Scientist: The target is the thiol:disulfide interchange protein DsbD N-terminal domain-containing protein from Rhodothermales.

Target sequence: MYRVLILLLSVAALPAVAQPRASDLVEWRVRADRTAPGAEARVVLDATIAPGWRLYALDSPVGIPLTIAFDALPSGVRAGRVAQAEAREGYDAVFESKYPYFAGTGRVVQRLHVGEGVAAGTHEVAGAVRFAVCDDQICLPPTRRAFRVPLVVE

Starting minibinder: QKFFRFTFKPKDRKELKKFIDSNGFELLAQLIKDGYVYMILEKDDEMRFFRLPLNGNELERLDIRASTYEDILEYMEEIKER

Structure prediction before any mutation:
């Protein structure tokens, strides 16, 4: 019978939610540079940010600032200073405050203090970055990106 | 009673920020639409919905409930569409 064709047209269901998640808008790449006992290591976090979106940088006084937390560090290794590449300056009209952000790309460097007694070899650094993004109209809820990277001590 | 404590008119946006912070709220999400700022605040794993006129300071609590990230996204999309 020829009525089957009508059913094919009725399956055009549109997606219910069009709003992306923050995790869909930022691609993170994380690495740790090679290091030595008694030296300072670098954990480099690179972000690629979708066009039209702003990633809150470190130390934002409004919204949700970028933060890094470590779940595990090798014995004798501890977190040091965190720094960022050039962040741009934005203005939050709701709270009437300036804030730092990244657009296009961003880089954060977390330094680690590597103790003199840390054995040579491959160790592991585990943690997460917590971040949020805004466009001109909307600031999405924050999310976490977990990372687990080798730390080569030589 | 209880609802009266959530009607707040700060004198400026600094006082609004201080009110949010001192009460232990975290700003989870924000949307600007039709002359309003819609804000989702979280305290004690409970989400609370507010709105604020863009050209004013009166914070109004909305009777909206959400418990997941997806609920937040759906709510924000509904506001964006109309």
């Amino acid at each position: 019978m020829y009525r089957v064709l009508i059913l094919l047209l009725s399956v055009a269901a549109l997606p219910a939610v069009a709003q992306p998640r923050a995790s869909d808008l930022v691609e993170w790449r994380v690495r740790a540079d090679r290091t030595a006992p008694g030296a300072e290591a670098r954990v480099v976090l690179d972000a690629t940010i979708a066009p039209g979106w702003r990633l809150y940088a470190l130390d934002s006084p409004v919204g949700i600032p970028l933060t890094i937390a470590f779940d595990a560090l090798p014995s004798g290794v501890r977190a040091g200073r965190v720094a960022q590449a050039e962040a741009r300056e934005g203005y939050d009209a709701v709270f009437e405050s300036k804030y730092p952000y990244f657009a296009g790309t961003g880089r954060v460097v977390q330094r680690l203090h590597v103790g003199e007694g840390v054995a040579a070899g491959t160790h592991e650094v585990a943690g997460a970055v917590r971040f949020a993004v805004c466009d001109d109209q909307i600031c999405l809820p924050p999310t976490r990106r977990a990372f687990r990277v080798p730390l080569v001590v030589e | 009673q209880k609802f009266f404590r959530f009607t707040f008119k700060p004198k400026d946006r600094k006082e609004l920020k201080k009110f949010i912070d001192s009460n232990g709220f975290e700003l989870l999400a924000q949307l600007i639409k039709d002359g309003y700022v819609y804000m989702i605040l979280e305290k004690d794993d409970e989400m609370r919905f507010f709105r604020l006129p863009l050209n004013g300071n009166e914070l109004e609590r909305l009777d909206i409930r959400a418990s997941t990230y997806e609920d937040i996204l759906e709510y924000m999309e509904e506001i964006k569409e109309r």

All structures and binding effects here are predictions rather than measurements, so they may be mistaken.

What happens with K2F and R13H? Binder Lys2 has no steady contact, while Arg13 lies against target Val94, Phe95 and Glu96 and hydrogen-bonds to Val94's backbone.

Colleague: Predicted affinity decreases sharply. His13 keeps those interactions and Phe2 gains none, so the contacts don't explain the loss.

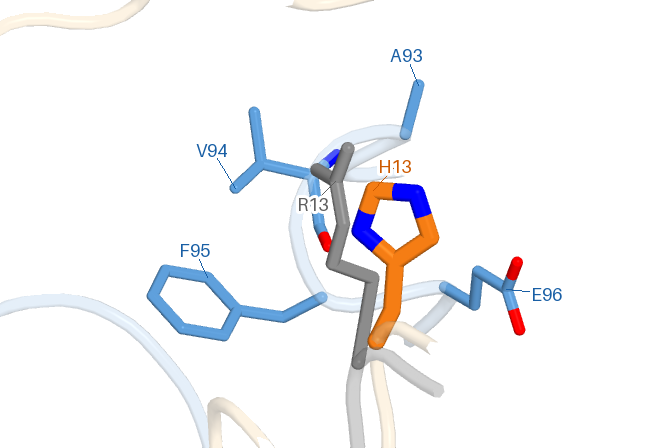
R13H near target Val94, Phe95 and Glu96, with the old side chain gray, the new one orange and the target blue. Dashes in these pictures mark polar contacts in a single prediction; a bond that most other predictions lack is treated as absent in the text.

Scientist: What about A29K? That alanine, in the binder's first strand, rests on target Pro141.

Colleague: It is predicted to be very damaging, and no reliable bound arrangement emerges. A long, charged side chain probably cannot fit where the methyl group sits.

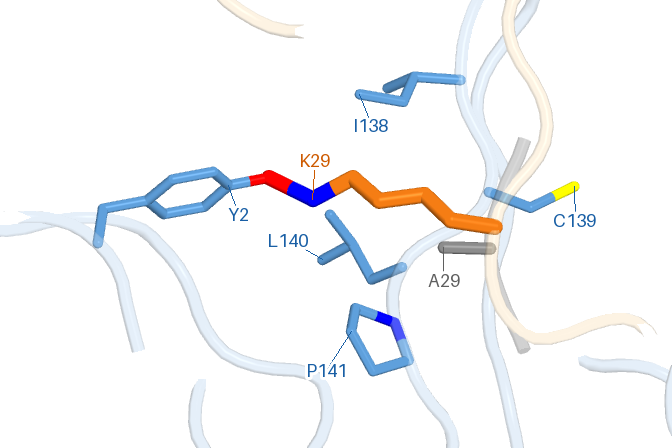
A29K beside target Ile138 through Pro141.

Scientist: Suppose we combine E26K, L28R, A29L and L73R. Binder Glu26 forms a salt bridge with target Arg130, Leu28 and Ala29 meet target Pro142 and Pro141, and Leu73 only grazes the surface.

Colleague: Computed binding goes down steeply, again without a dependable model of the complex. Crowding at position 29 is plausible, but three new positive charges could also contribute.

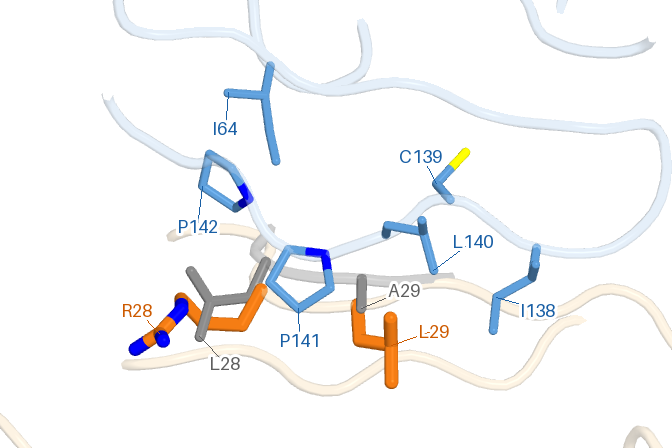
A29L and L28R near target Ile64, Pro141 and Pro142.

Scientist: And Y69L, in the binder's third helix? The tyrosine touches target Arg21 and Pro141 and hydrogen-bonds to the backbones of Ala22 and Pro141.

Colleague: It is predicted to be tolerated, with little change, so the starting design remains the baseline. Leucine keeps only the Pro141 contact, suggesting that the tyrosine's hydrogen bonds are dispensable.

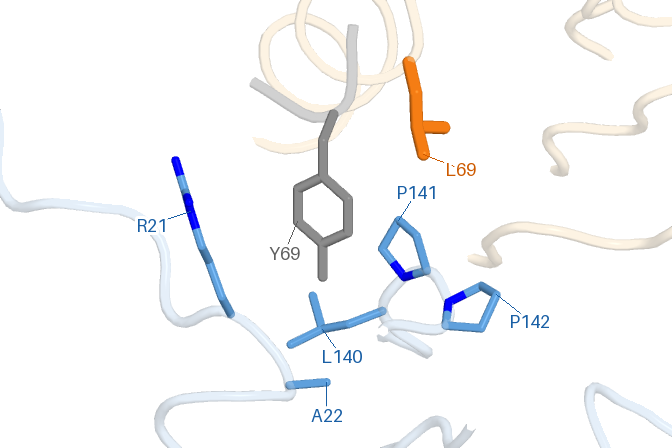
Y69L with target Arg21, Ala22 and Pro141.

Scientist: How about E26D, Q30L, K33Q and Y69F? Besides the Glu26 and Tyr69 contacts, this involves binder Gln30, which pairs backbones with target Cys139, and Lys33, which brushes target Gln137.

Colleague: This mutant is predicted to bind far worse, and the binder shifts position. Leu30 keeps the pairing and reaches target Val94, but Asp26 and Gln33 have no lasting contacts, and Phe69 retains only target Pro141. No single substitution can be blamed.

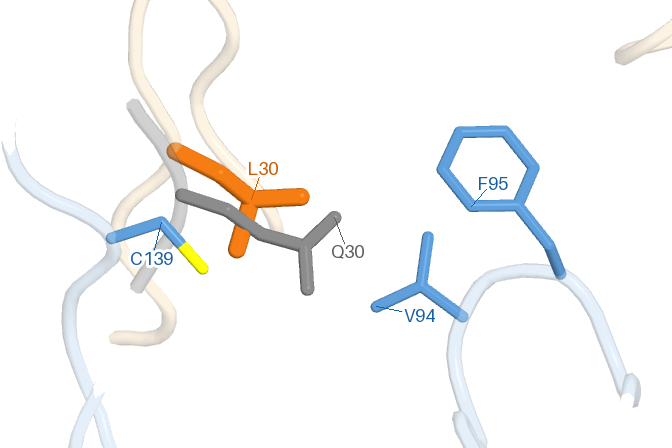
Q30L near target Val94, Phe95 and Cys139.

Scientist: What do I20R, L27M, I32F and K33R do? Binder Ile20 rests on target Phe95, which Leu27 skims. Ile32 pairs backbones with target Gln137, beside binder Lys33.

Colleague: They are predicted to impair binding severely. Arg20 and Met27 both contact target Phe95, Phe32 keeps the pairing, and Arg33 has no steady partner. Burying a charge beside Phe95 may be costly, though binder Leu31 also loses its contact with target Gln137.

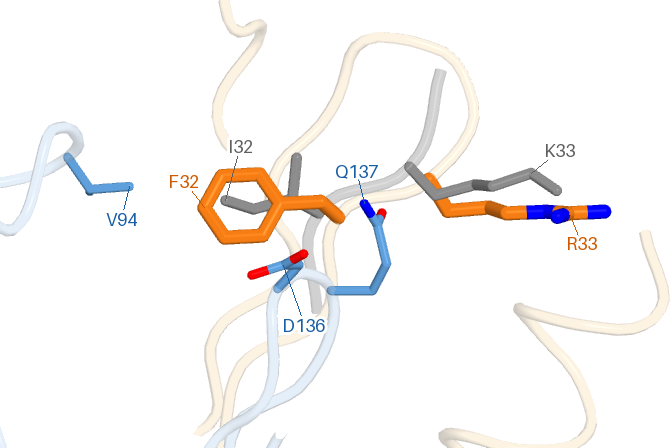
I32F and K33R beside target Val94, Asp136 and Gln137.

Scientist: Consider R5Q with E77Q. Binder Arg5 has no stable contact, and Glu77, in the third helix, just reaches target Ala18 and Gln19.

Colleague: Predicted affinity increases, and this mutant becomes the baseline. Gln77 lies against target Val17 and hydrogen-bonds to Gln19, while binder Gln5 stays out of the interface. The neutral amide may suit this patch better than a carboxylate, although neither substitution is assessed alone.

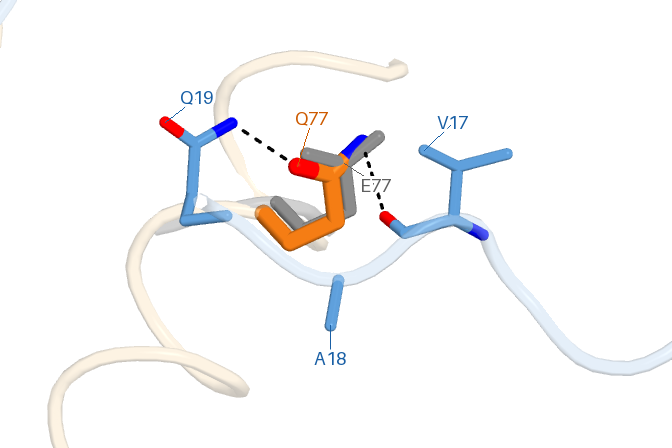
E77Q alongside target Val17, Ala18 and Gln19.

Scientist: What of K2Y, L27M, I32K and L73M? In this baseline, binder Lys2 has no partner, Leu27 touches target Phe95, Ile32 pairs with target Gln137, and Leu73 meets target Gln19 and Pro141.

Colleague: The set is predicted to be advantageous, and all four carry forward. Met27 extends to target Gly63 and Ile64, Met73 adds target Leu140, Lys32 preserves the backbone bonds, and Tyr2 remains unengaged. Flexible methionines may fill the nonpolar surface better. The gain comes despite losing the salt bridge to target Arg130.

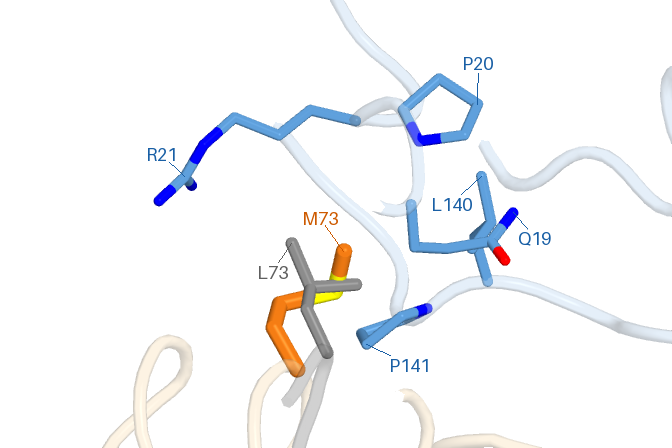
L73M near target Gln19, Leu140 and Pro141.

Scientist: And K17H with Q30L? Lys17, in the binder's second helix, lies across target Val62 and Phe95 and hydrogen-bonds to Pro61's backbone. Binder Gln30 pairs with target Cys139.

Colleague: Computed binding goes down a long way. Leu30 holds on to Cys139, but His17 keeps only Phe95, and binder Arg13 and Leu16 lose that ring. Histidine may lack the necessary reach, though Q30L appears in an earlier damaging mutant too.

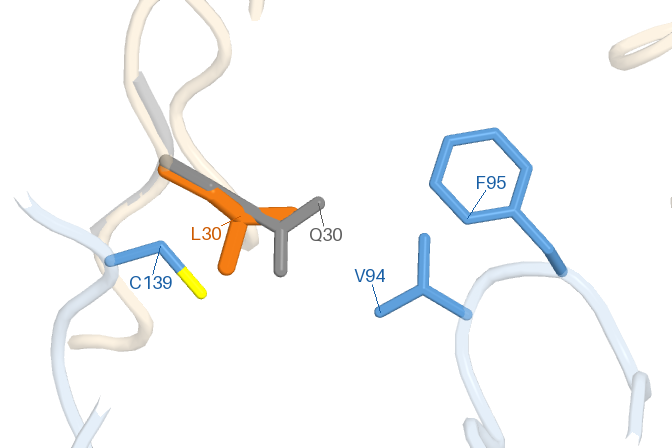
Q30L with target Cys139, Val94 and Phe95.

Scientist: What about E81D? This glutamate, near the binder's end, hardly reaches target Ala16.

Colleague: Predicted affinity is essentially unchanged, and the baseline keeps Glu81. Aspartate makes no steady contact, so this peripheral position probably contributes little.

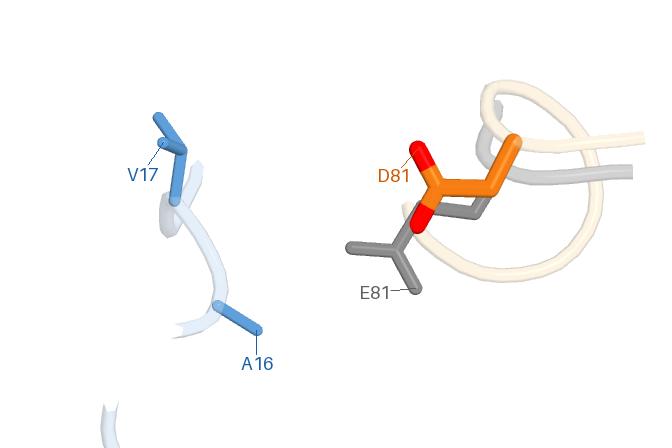
E81D near target Ala16 and Val17.

Scientist: How does R13K fare? The binder's arginine still spans target Val94 through Glu96, with its hydrogen bond to Val94.

Colleague: The mutant is predicted to bind worse. Lysine touches only Glu96 and loses the hydrogen bond. Since the charge is preserved, arginine's length and broad guanidinium group probably matter.

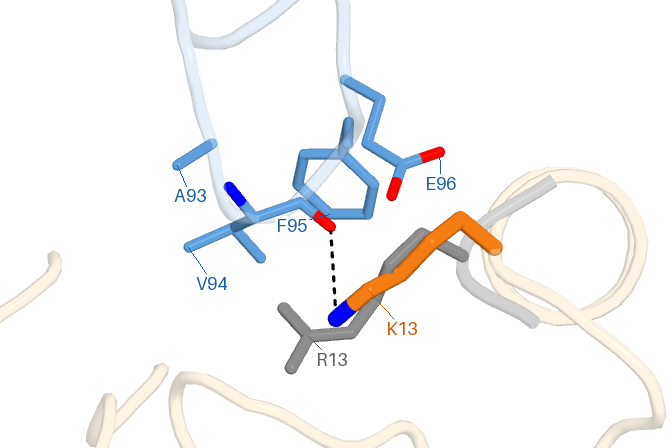
R13K beside target Val94, Phe95 and Glu96.

Scientist: And A29W, replacing the binder's methyl group against target Pro141?

Colleague: That is predicted to be highly damaging. Tryptophan touches target Ile138, Leu140 and Pro141, but binder Ile72 and Met76 lose their contacts with Pro141 and Ile138, respectively. The ring probably wedges the third helix away, consistent with the losses in the other mutants that enlarge position 29.

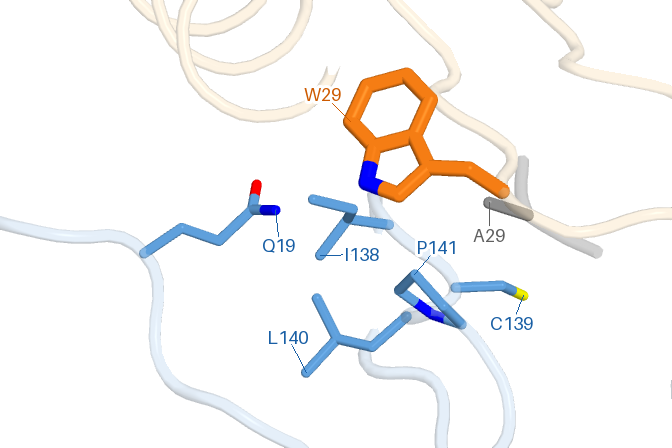
A29W with target Ile138, Leu140 and Pro141.

Scientist: What happens with L52Q and I72V? Leu52, in the binder's third strand, grazes target Val94, while Ile72 rests on target Pro141.

Colleague: Predicted affinity decreases greatly. Both new residues keep those contacts, which leaves the loss largely unexplained, although binder Arg13 loses its hydrogen bond to Val94. A more polar residue and a smaller one might disturb the binder's own packing.

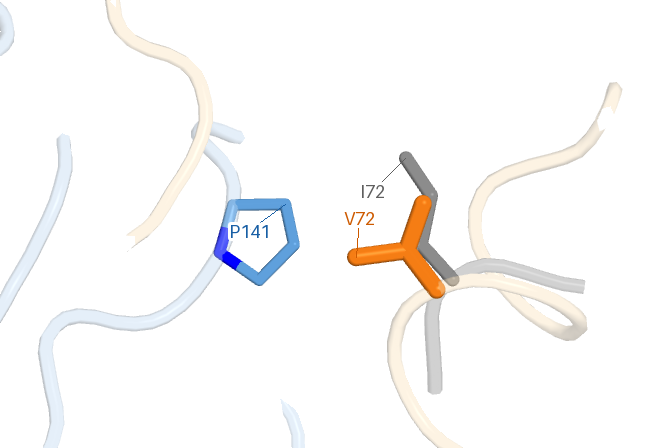
I72V next to target Pro141.

Scientist: Take L28W. This leucine, in the binder's first strand, sits against target Pro142.

Colleague: Computed binding goes up, and Trp28 joins the baseline. It covers both target Pro141 and Pro142, although binder Ile72 and Met76 lose contact with Pro141. Aromatic faces stack well against proline rings, which likely explains the gain.

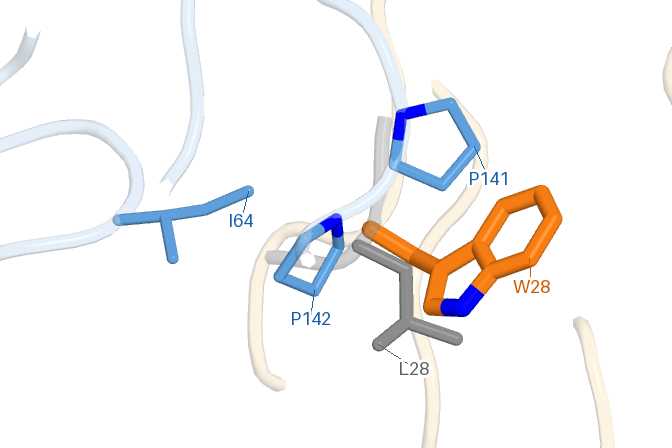
L28W near target Ile64, Pro141 and Pro142.

Scientist: How about K17R, L31E, Y69K and E70R? Binder Lys17 engages target Pro61, Val62 and Phe95, and Leu31 covers target Gln137 and Ile138. Binder Tyr69 meets target Arg21 and Pro141, with Glu70 brushing Arg21.

Colleague: Together they are predicted to impair binding heavily, leaving no trustworthy placement of the binder. Charges replacing nonpolar packing could be responsible, as could repulsion from target Arg21.

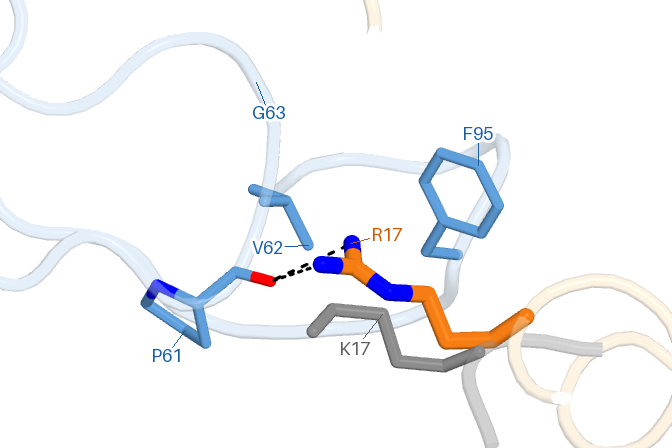
K17R beside target Pro61, Val62 and Phe95.

Scientist: And L16A, I20R, Y69H and M73W? Binder Leu16 and Ile20 both touch target Phe95, Tyr69 touches target Arg21 and Pro141, and Met73 target Gln19 and Pro141.

Colleague: This mutant is predicted to bind much worse. Trp73 reaches target Ile138, Leu140 and Pro141, but Ala16 and His69 disengage, and Arg20 makes only glancing contact. Losing the nonpolar cover around Phe95 is one likely cause.

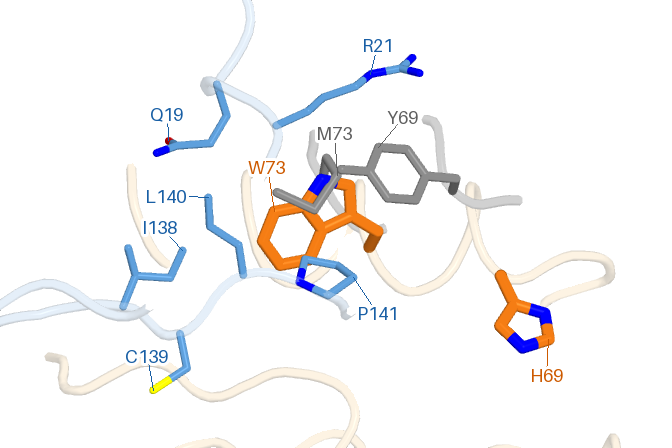
M73W and Y69H near target Gln19, Arg21, Ile138 and Pro141.

Scientist: What does L16D do alone, given that the binder's leucine lies against target Phe95?

Colleague: Predicted affinity decreases steeply. Aspartate scarcely reaches the ring, and binder Arg13 and Lys17 lose contact with target Glu96 and Val62, respectively. A short, charged side chain is probably a poor partner for this aromatic surface.

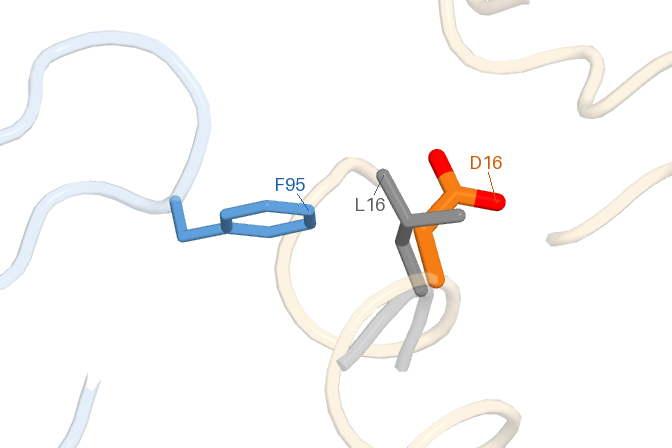
L16D next to target Phe95.

Scientist: Which design comes out best overall?

Colleague: The one carrying K2Y, R5Q, L27M, L28W, I32K, L73M and E77Q. It is predicted to bind far better than the start, with a confidently modelled interface.

Final sequence: QYFFQFTFKPKDRKELKKFIDSNGFEMWAQLKKDGYVYMILEKDDEMRFFRLPLNGNELERLDIRASTYEDIMEYMQEIKER

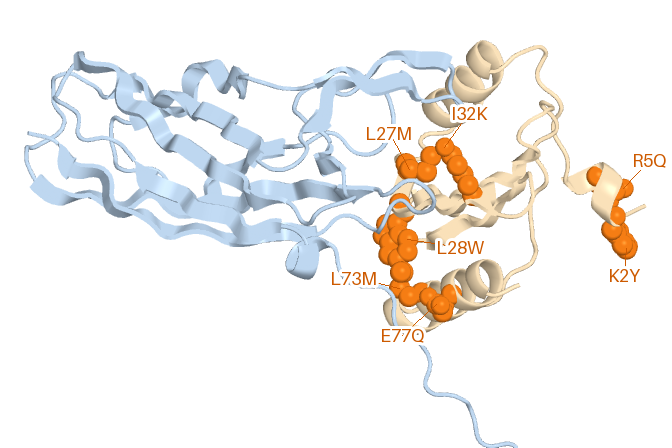
The whole final complex, with the target pale blue, the binder pale orange and side chains that differ from the start as orange spheres.

Scientist: So what does this target want from a binder?

Colleague: The predictions favor nonpolar cover for target Phe95 from binder Leu16, Ile20 and Met27, flanked by the long side chains of Arg13 and Lys17, which hydrogen-bond to the target's backbone. They also favor a strand pairing with target Cys139 and Gln137 through binder positions 30 and 32, with Leu31 between them, an aromatic ring at 28 over the two target prolines, and a small residue at 29.

In the binder's third helix, tyrosine or leucine serves at 69, while flexible Met73 and neutral Gln77 appear suitable, though each arrives with other substitutions. The predictions argue against bulk at 29, shortening Arg13, and putting charge in place of the nonpolar residues around target Phe95. Extra contacts from one side chain may not help if it displaces its neighbors.